# Substitutions in a minibinder against N-formylglutamate amidohydrolase

Target, N-formylglutamate amidohydrolase from Alphaproteobacteria: MDGETLSPAAIRPAPAAPCNGAAHEVQRPREQLLPVVVASPHSGAVYPRALLDASPLDLGLLRRTEDCHVDRLGAGAVRVGAPLLRAHFPRVFLDVNREPWELDPAMFAEPLPGYVKTRTPRIAAGLGTIPRLVGNGLEIYRAKLTFREARRRVEGLHAPYHAELTALVEETRRQFGRALLIDLHSMPSASWGGRWRKGAKGADIVLGDRYGTACSRDIIAAADAQLSDRGYRVVRNDPYSGGYTTRRYGRPDKGRHALQVEINRALYMDEATLAPRPGFARLARDLTALFECLGAALQPQAA

Starting binder, 81 residues: MIRIDITPEQFEEFVKKLFKEMKKLSGSGDDFDDDDDFDDLLAILKHILFSHPPDSNGTVKVVFNFYGMSIEIEVNLKDRR

A model of the two together, with the target as the first chain:
């Protein structure tokens, strides 16, 4: 049995970088059939040399911060007529699910411009547009960065990603009258172990709609029901209610809805090696069915 | 350094208290949105806790830096099933 000799310490190699060196990628259907856009902002695994040279952390540790494979889990979107946007750069290099100018002054050799947010809960936790810490307190960079480097990342990565996502959402809204952004993420399996609350069962999927402000009640109810019917334990808004993307793009009064989908990593991967597990293909099919279900829910506004 | 030892049941209440103190220390309020920032703080701290195995005492630690002050939150998971 070849599988019995697996090396538990081996980290699955990252996917190949795109041939054209693009920072993000849109995979488009031949024809968009659903009022749905799918995004995978944290599955990027093309690590810039500048990051690897500047960090004392080994690549395996950095890679454990990824929402590994989530772009692959969402690939069925294209087959059923929805575009898929994914970032190729890793979230530890530049996090598109944060404000564009939210930086920790402790990371920089110089004072930051006045327009930079520096005193937020995300910054205090070591996160932000360019995160400072990974894990529980590990510094990503051995030395301070320049603001010029931060600006290069924001203007070269953050702004183009969101320009693309904005365009996709607005194109979809124009074509169908409404648009739903499904922002795909994954979460550590321990997030929902029974230890957090006595007697509580863990969640397989957390749906985040910013407590009802980012999408209509019918959409999150349809997502919940569809996933529950397929046997997933679904929780809403706890602990993940949606991030910057959900807040920015969720304007249901203007026909633009956003829903964050957080997937328990144990459903589809080995968290130690990053290797896919049996059940990966079923989960990918179930997510594709979710995209179709939500697309249908948006369209039958009684025509 | 401030060290706080709490149970999972006390965690959200503590985060509410922490959030209020952060707002007071912020001074301007320009960087804080009461509803969104509390939800984000809670999600971030839970994510950190859930990303790390408990130590030998059954505790998970979160280190939190604000205004030059380090806060270490220990959540005790012992005796939970």
């Amino acid at each position: 049995m070849d599988g019995e000799t697996l090396s538990p310490a081996a980290i699955r190699p990252a996917p190949a970088a795109p041939c054209n060196g693009a920072a993000h990628e849109v995979q488009r259907p031949r024809e968009q059939l659903l009022p749905v856009v799918v995004a995978s902002p944290h599955s990027g695994a093309v690590y810039p040399r500048a990051l690897l040279d500047a960090s004392p952390l080994d690549l395996g540790l950095l890679r454990r911060t990824e929402d590994c494979h989530v772009d692959r889990l969402g690939a069925g979107a294209v087959r059923v007529g929805a575009p898929l946007l994914r970032a190729h750069f890793p979230r530890v290099f530049l996090d598109v699910n944060r404000e564009p100018w939210e930086l920790d002054p402790a990371m920089f050799a110089e004072p930051l411009p006045g327009y930079v947010k520096t005193r937020t809960p995300r910054i205090a936790a070591g996160l932000g547009t360019i995160p400072r810490l990974v894990g529980n307190g590990l510094e990503i960079y051995r030395a301070k960065l320049t603001f010029r480097e931060a600006r290069r990342r924001v203007e070269g990565l953050h702004a183009p990603y969101h320009a693309e996502l904005t365009a996709l959402v607005e194109e979809t809204r124009r074509q169908f009258g409404r648009a739903l952004l499904i922002d795909l993420h994954s979460m550590p399996s321990a997030s929902w172990g029974g230890r957090w609350r006595k007697g509580a069962k863990g969640a397989d999927i957390v749906l985040g709609d910013r407590y009802g402000t980012a999408c209509s009640r019918d959409i999150i109810a349809a997502a919940d029901a569809q996933l529950s019917d397929r046997g997933y334990r679904v929780v809403r808004n706890d602990p993940y209610s949606g991030g910057y993307t959900t807040r920015r793009y969720g304007r249901p009064d203007k026909g633009r809805h956003a829903l964050q989908v957080e997937i328990n990593r144990a459903l589809y991967m080995d968290e130690a090696t990053l290797a896919p597990r049996p059940g990966f293909a079923r989960l990918a099919r179930d997510l594709t069915a979710l995209f179709e279900c939500l697309g249908a829910a948006l369209q039958p506004q009684a025509a | 350094m401030i060290r706080i030892d709490i149970t999972p049941e006390q965690f959200e209440e503590f985060v509410k208290k922490l959030f209020k103190e952060m707002k007071k220390l912020s001074g301007s309020g320009d960087d804080f949105d009461d509803d969104d920032d509390f939800d984000d703080l809670l999600a971030i701290l839970k994510h950190i806790l859930f990303s790390h195995p408990p130590d030998s005492n059954g505790t998970v630690k979160v280190v939190f830096n604000f205004y030059g002050m380090s806060i270490e939150i220990e959540v005790n998971l012992k005796d939970r099933r």

The binder's second helix lies across the site, with its aspartates facing target R122, R210 and R247 and its far end near target P188 and Y240. Its first helix touches target P121 and W196, and its second strand runs past target A124 and N136.

Every structure and outcome here comes from computational prediction, not from an assay. Each mutant is built on the best design so far and compared with it.

## D31W/D40W

Binder D31, in a loop, lies against target K117, R119 and T120 and hydrogen-bonds to the R119 backbone. Binder D40, in helix 2, forms salt bridges with target R122, R210 and R247.

The predicted verdict is strongly detrimental, and the starting design stays. The model cannot place the mutant reliably. Bulky, neutral rings probably suit this arginine-rich surface poorly, though either substitution could be responsible.

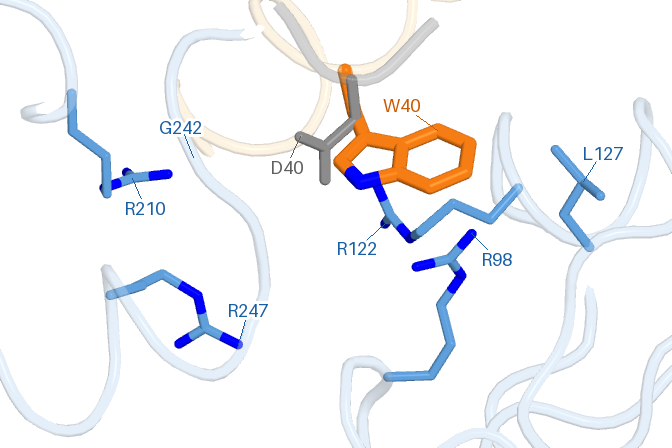
D40W near target R122, R210 and R247, with the old side chain gray, the new one orange and target residues blue. The close-ups each come from a single predicted structure, whose polar contacts are dashed; the discussion ignores those that don't recur across predictions.

## F66Y/R81Q

Binder F66, in strand 2, grazes target A124. The binder's last residue, R81, has no lasting contact with the target.

F66Y/R81Q appears inconsequential for predicted binding and is not kept. Neither new residue engages the target steadily, and binder F50 and L77 lose contact with target A190 and R195, respectively. Both substitutions seem too peripheral to matter much.

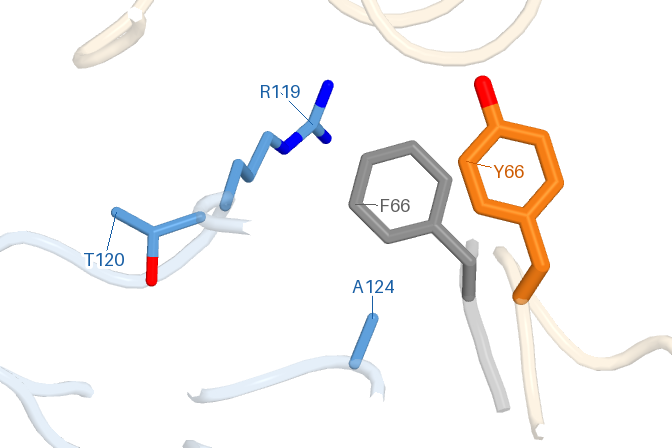
F66Y beside target R119, T120 and A124.

## H52F

Binder H52, in the loop just after helix 2, rests against target G135.

With H52F, the binder is expected to bind more tightly, and this becomes the best design so far. F52 reaches target L61, R64, T65, V134 and G135. The less polar ring probably fits better against these aliphatic side chains and the exposed glycine backbone. Elsewhere, binder D39 gains a hydrogen bond to target Y211, while binder D40 loses its salt bridge to target R122 and binder H47 its hydrogen bond to target Y240.

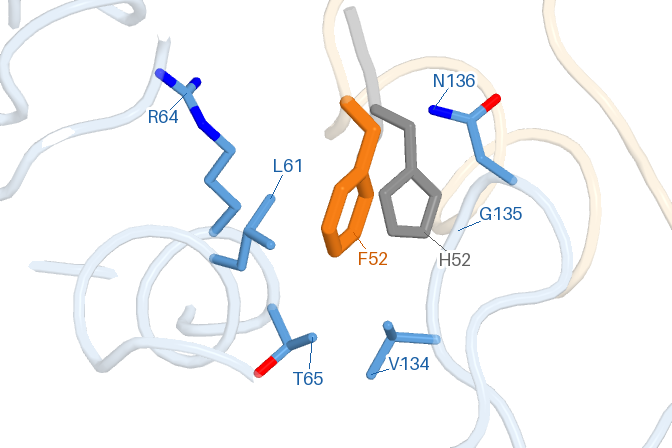
H52F among target L61, R64, T65, V134 and G135, with the old binder laid onto the new pose.

## L41M/F50M

Both positions are in binder helix 2. L41 contacts target P121 and R122, and F50 covers target P188, A190, S191 and W196.

Predicted binding suffers badly with L41M/F50M, so the pair is dropped. No dependable binding arrangement emerges. Methionine is hydrophobic but flexible, and may reproduce neither leucine's branched shape nor phenylalanine's flat face. Their separate effects are unknown.

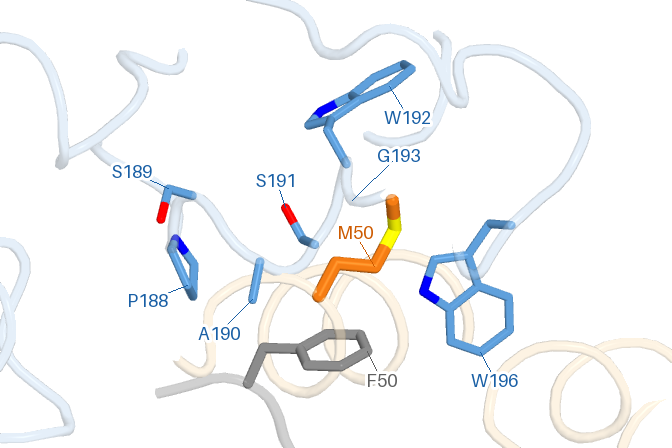
F50M near target P188, A190, S191 and W196, with the mutant laid onto the earlier pose.

## A43I/S51W

In binder helix 2, A43 sits against target P239 and Y240, and S51 hydrogen-bonds to target R265.

The A43I/S51W variant loses much of its computed affinity and is set aside. Its position on the target is uncertain. Both substitutions enlarge small residues that face the target, so crowding at either could keep the helix from settling.

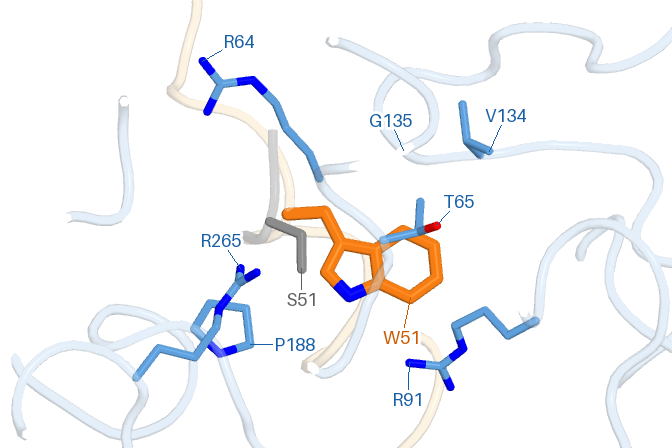
S51W with target R64, T65, P188 and R265.

## S51N/L77V

Binder S51 again starts with its hydrogen bond to target R265, while binder L77, in the terminal loop, brushes target R195.

Per the model, S51N/L77V probably lowers affinity, and it is not kept. N51 retains the hydrogen bond and V77 the light contact. However, binder L45 leaves target L127, and binder H47 loses a hydrogen bond to the target S186 backbone. The larger asparagine may nudge helix 2, although valine could also contribute.

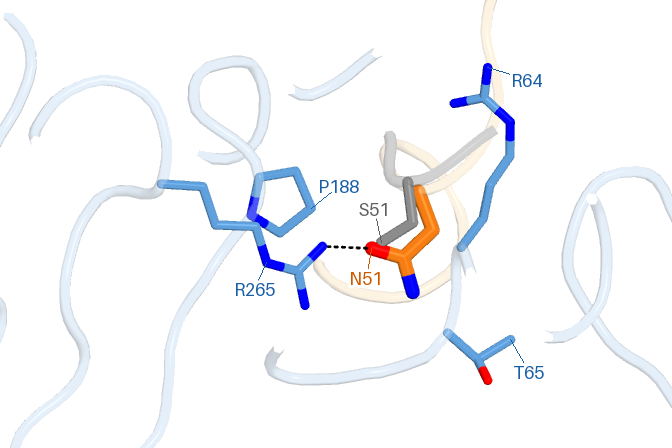
S51N near target R64, T65, P188 and R265.

## G29K/D30E

These residues lie in the loop between binder helices 1 and 2. G29 makes no regular target contact, and D30 only skims target R119.

The model's verdict is beneficial, and G29K/D30E joins H52F in the best design so far. Neither new side chain holds on to the target. Binder F66 settles against target A124, while binder M22 and L45 leave target A124 and L127, respectively. These contacts do not explain the gain, which might arise from altered loop shape.

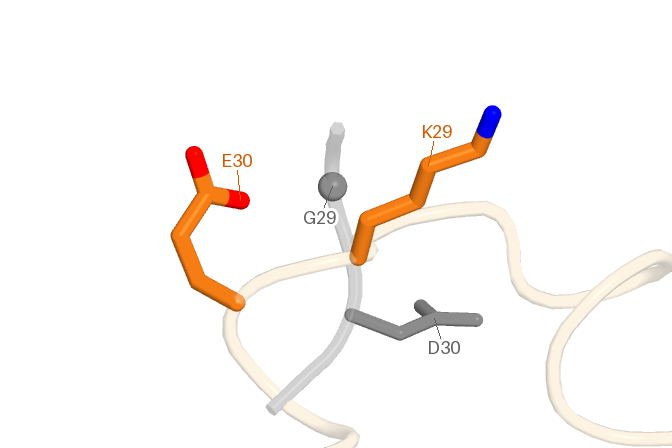
G29K and D30E, with the old binder laid onto the new pose and no target residue close enough to draw.

## E9N

Binder E9, in helix 1, makes glancing contact with target W196.

E9N appears to make no real difference to predicted binding and is not carried forward. N9 lightly touches target R195 and W196. The negative charge at this edge position seems dispensable.

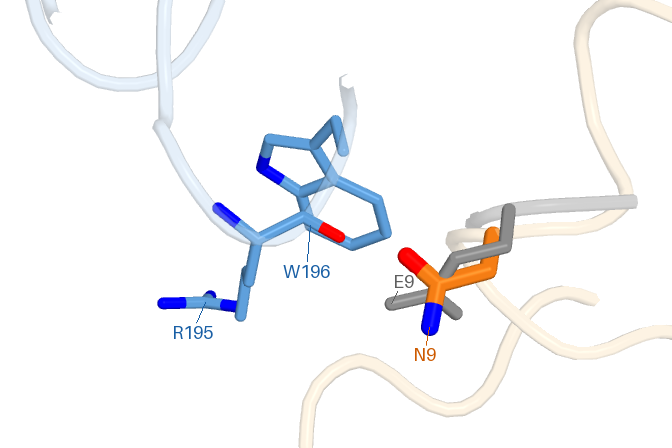
E9N beside target R195 and W196.

## F52H

This substitution restores the binder's original histidine, now alongside K29 and E30. The outgoing F52 contacts target L61, R64, T65, V134 and G135.

With F52H, the binder is expected to bind less tightly, so phenylalanine stays. The binder shifts, and H52 lies against target G135 and N136, hydrogen-bonding to the N136 backbone. Binder D40 and H47 regain their polar links to target R122 and Y240, but binder F19, A43 and I48 lose nonpolar contacts. Both directions of the swap suggest that hydrophobic coverage is worth more here than extra hydrogen bonds.

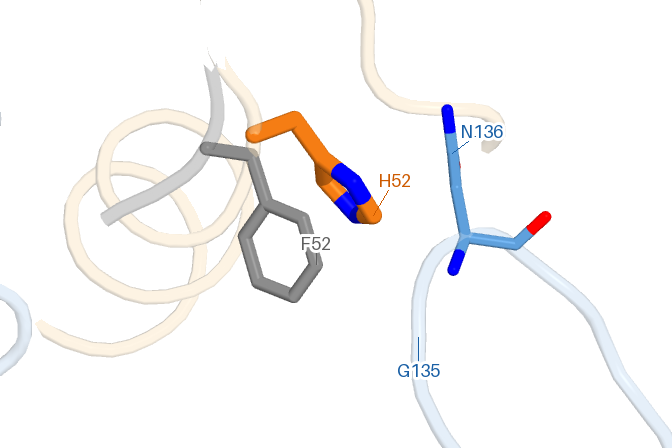
F52H beside target G135 and N136, with the old binder laid onto the new pose.

## P8K

Binder P8, in helix 1, lies against target W196.

Modelled binding suffers sharply with P8K, which is dropped. K8 finds no stable partner, although binder H47 recovers its hydrogen bond to target Y240. The target loop here carries R195, R197 and K198, so repulsion of the added positive charge is a plausible cause.

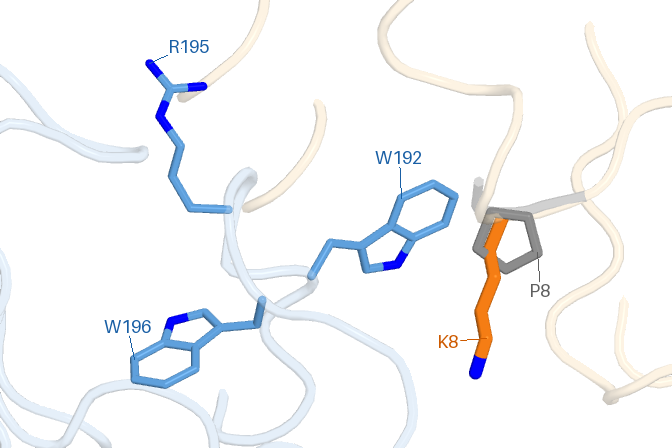
P8K near target W192, R195 and W196.

## P8Y/K61G

Binder P8 starts against target W196. Binder K61, in strand 2, touches target N136 and hydrogen-bonds to it through the binder's backbone.

The P8Y/K61G variant keeps roughly the same predicted affinity, leaving the best design so far unchanged. G61 preserves the backbone hydrogen bonds, which need no side chain. Y8 does not maintain the W196 contact, and binder S51 loses its bond to target R265. Unless the substitutions offset each other, losing W196 contact costs little, which supports charge as the problem with K8.

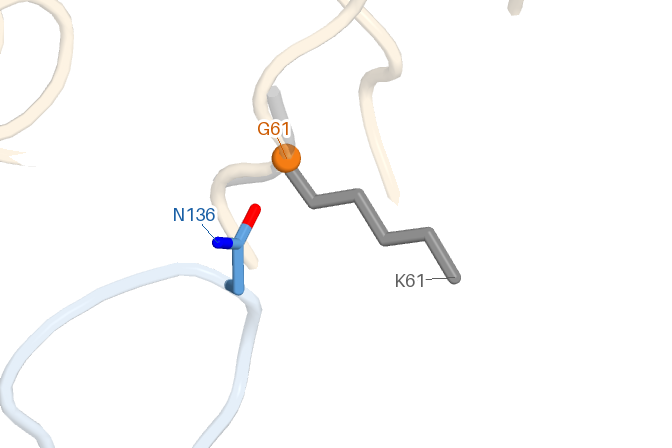
K61G next to target N136.

## D31G/F64V

Binder D31 rests against target R119, and binder F64, in strand 2, covers target A124 and A125.

Per the model, D31G/F64V probably lowers affinity greatly, and it is discarded. G31 only grazes target R119, T120 and P121, while V64 reaches A124 but not A125. Binder F19 and M22 also leave target P121. The two smaller residues likely weaken packing across this patch, but their shares cannot be separated.

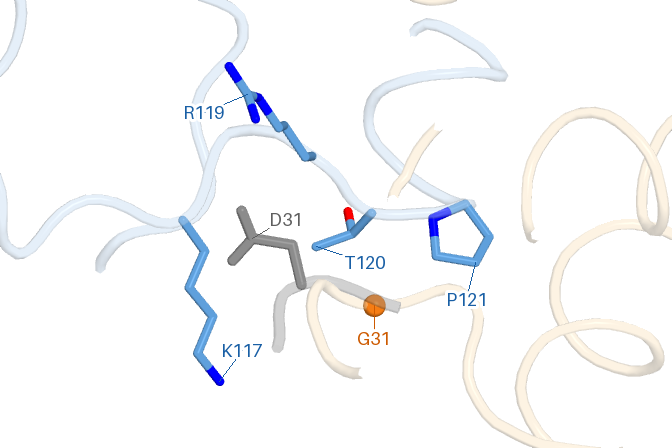
D31G with target K117, R119, T120 and P121.

## E12K/D31S

Binder E12, in helix 1, forms a salt bridge with target R197, and binder D31 contacts target R119.

The computed verdict is severely detrimental, so neither substitution is kept. The model finds no convincing placement. Removing acids beside target arginines, and putting a positive charge in place of one, probably spoils the electrostatic match. Every D31 replacement has fared badly, but always with a second substitution present.

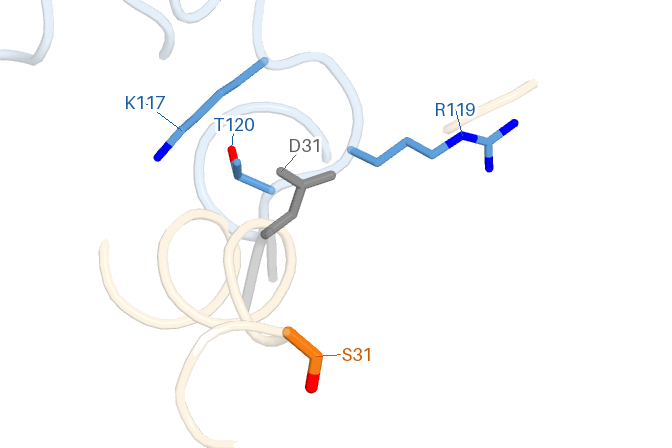
D31S near target K117, R119 and T120, with the mutant laid onto the earlier pose.

## P8A/A43W

Binder P8 contacts target W196, and binder A43 sits against target Y240.

P8A/A43W appears detrimental to predicted binding and is not adopted. A8 has no consistent target contact. W43 spreads over target M187, W192, P239, Y240 and E262, while binder K46 loses target P239. A wider footprint need not mean a better fit. As with isoleucine, bulk at 43 may disturb helix 2, though neither was tested alone.

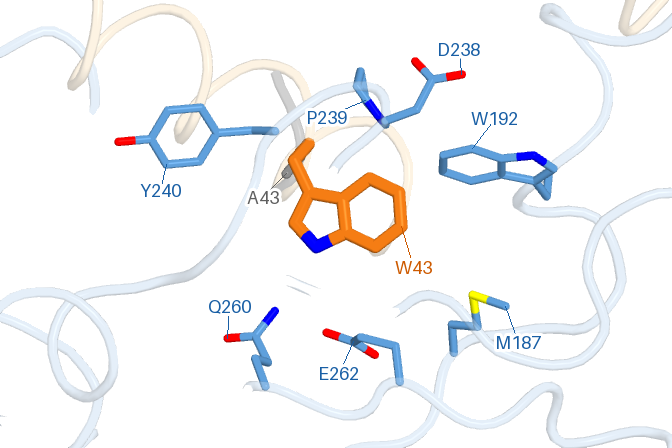
A43W among target M187, W192, P239, Y240 and E262.

## K61R

Binder K61 lies against target N136 and hydrogen-bonds to it through the binder's main chain.

With K61R, the binder is expected to bind about as tightly, and lysine stays. R61 makes the same contacts. Together with the glycine variant, this suggests that the backbone matters more than the side chain here.

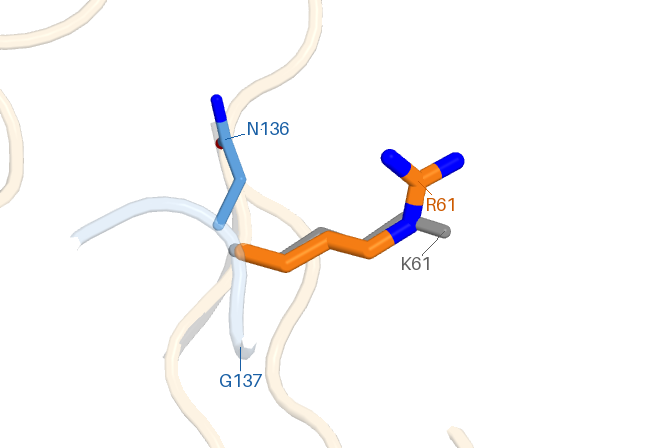
K61R beside target N136 and G137.

## P8I/D79E

Binder P8 touches target W196, while binder D79, in the terminal loop, has no persistent target contact.

Predicted binding improves with P8I/D79E, making this the best design so far. Neither new residue engages the target steadily. Binder S51 loses its bond to target R265, and binder F52 leaves target L61, so the contacts do not account for the gain. Isoleucine might stabilize helix 1, but glutamate could equally be responsible.

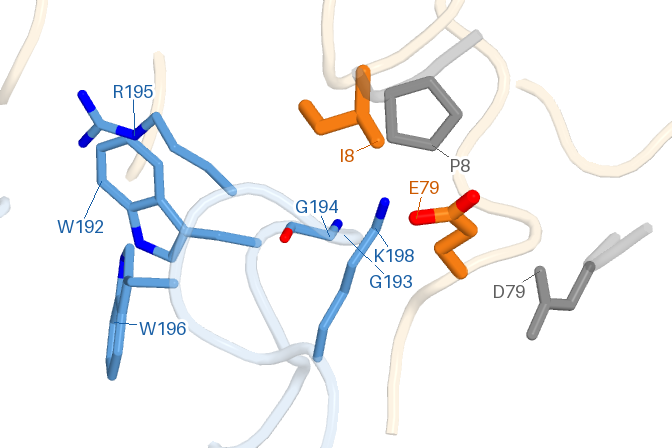
P8I and D79E near target W192, R195, W196 and K198.

## D33L/L42K

Neither binder D33, in the loop before helix 2, nor binder L42, within that helix, makes sustained contact with the target.

The D33L/L42K variant loses a great deal of predicted affinity and is dropped. The binder shifts, with L33 skimming target R119, T120 and P121 and K42 finding no steady partner. Binder F19 and F32 leave target P121, and binder D31 leaves target R119. The substitutions may disturb the binder's own packing, or make it too positive for this basic surface.

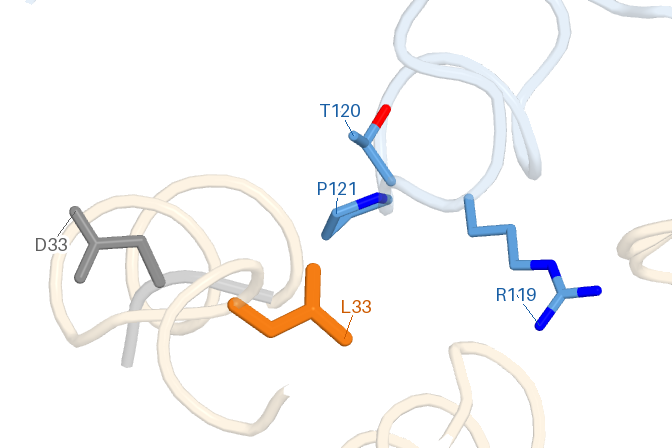
D33L near target R119, T120 and P121.

## The resulting design and what the target favors

The best design overall carries P8I, G29K, D30E, H52F and D79E. It is predicted to bind far better than the start, with a confidently modelled interface.

Final binder: MIRIDITIEQFEEFVKKLFKEMKKLSGSKEDFDDDDDFDDLLAILKHILFSFPPDSNGTVKVVFNFYGMSIEIEVNLKERR

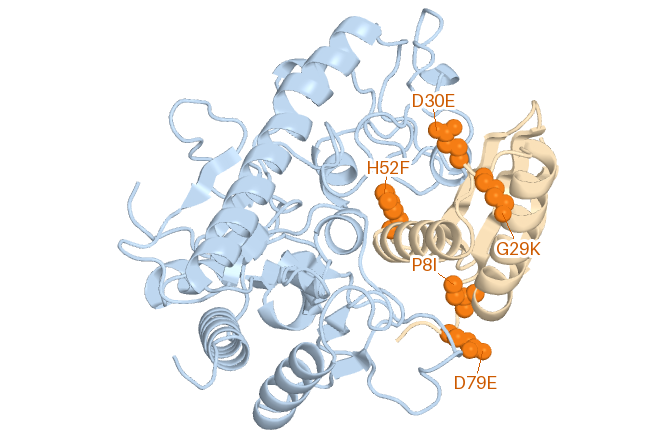
The final complex, with the target pale blue, the binder pale orange and side chains that differ from the start as orange spheres.

The predictions favor a hydrophobic binder face bordered by acids. The clearest preference is for phenylalanine over histidine at binder 52, against target R64, V134, G135 and N136. Binder F19, M22, F32 and L41 surround target P121, and binder I44, L45 and I48 cover target L127. Flat rings at binder 50 and 64 meet target P188 and A124/A125, respectively, while binder H47 lies against target Y240 and hydrogen-bonds to the S186 backbone.

Binder D36, D37 and D40 pair with target R210, R122 and R247, respectively, and binder D31 adjoins target R119. Strand 2 adds backbone hydrogen bonds from binder K61 to target N136 and from binder N65 to target A124, with position 61 appearing tolerant of different side chains.

The predictions favor keeping binder 43 and 51 small, retaining the shapes of L41, F50 and F64, and preserving the acids near target arginines, although this evidence comes from paired substitutions. They disfavor added positive charge facing the target's basic loops, most clearly at binder 8. Positions away from the interface also deserve care, since substitutions there move predicted binding in both directions.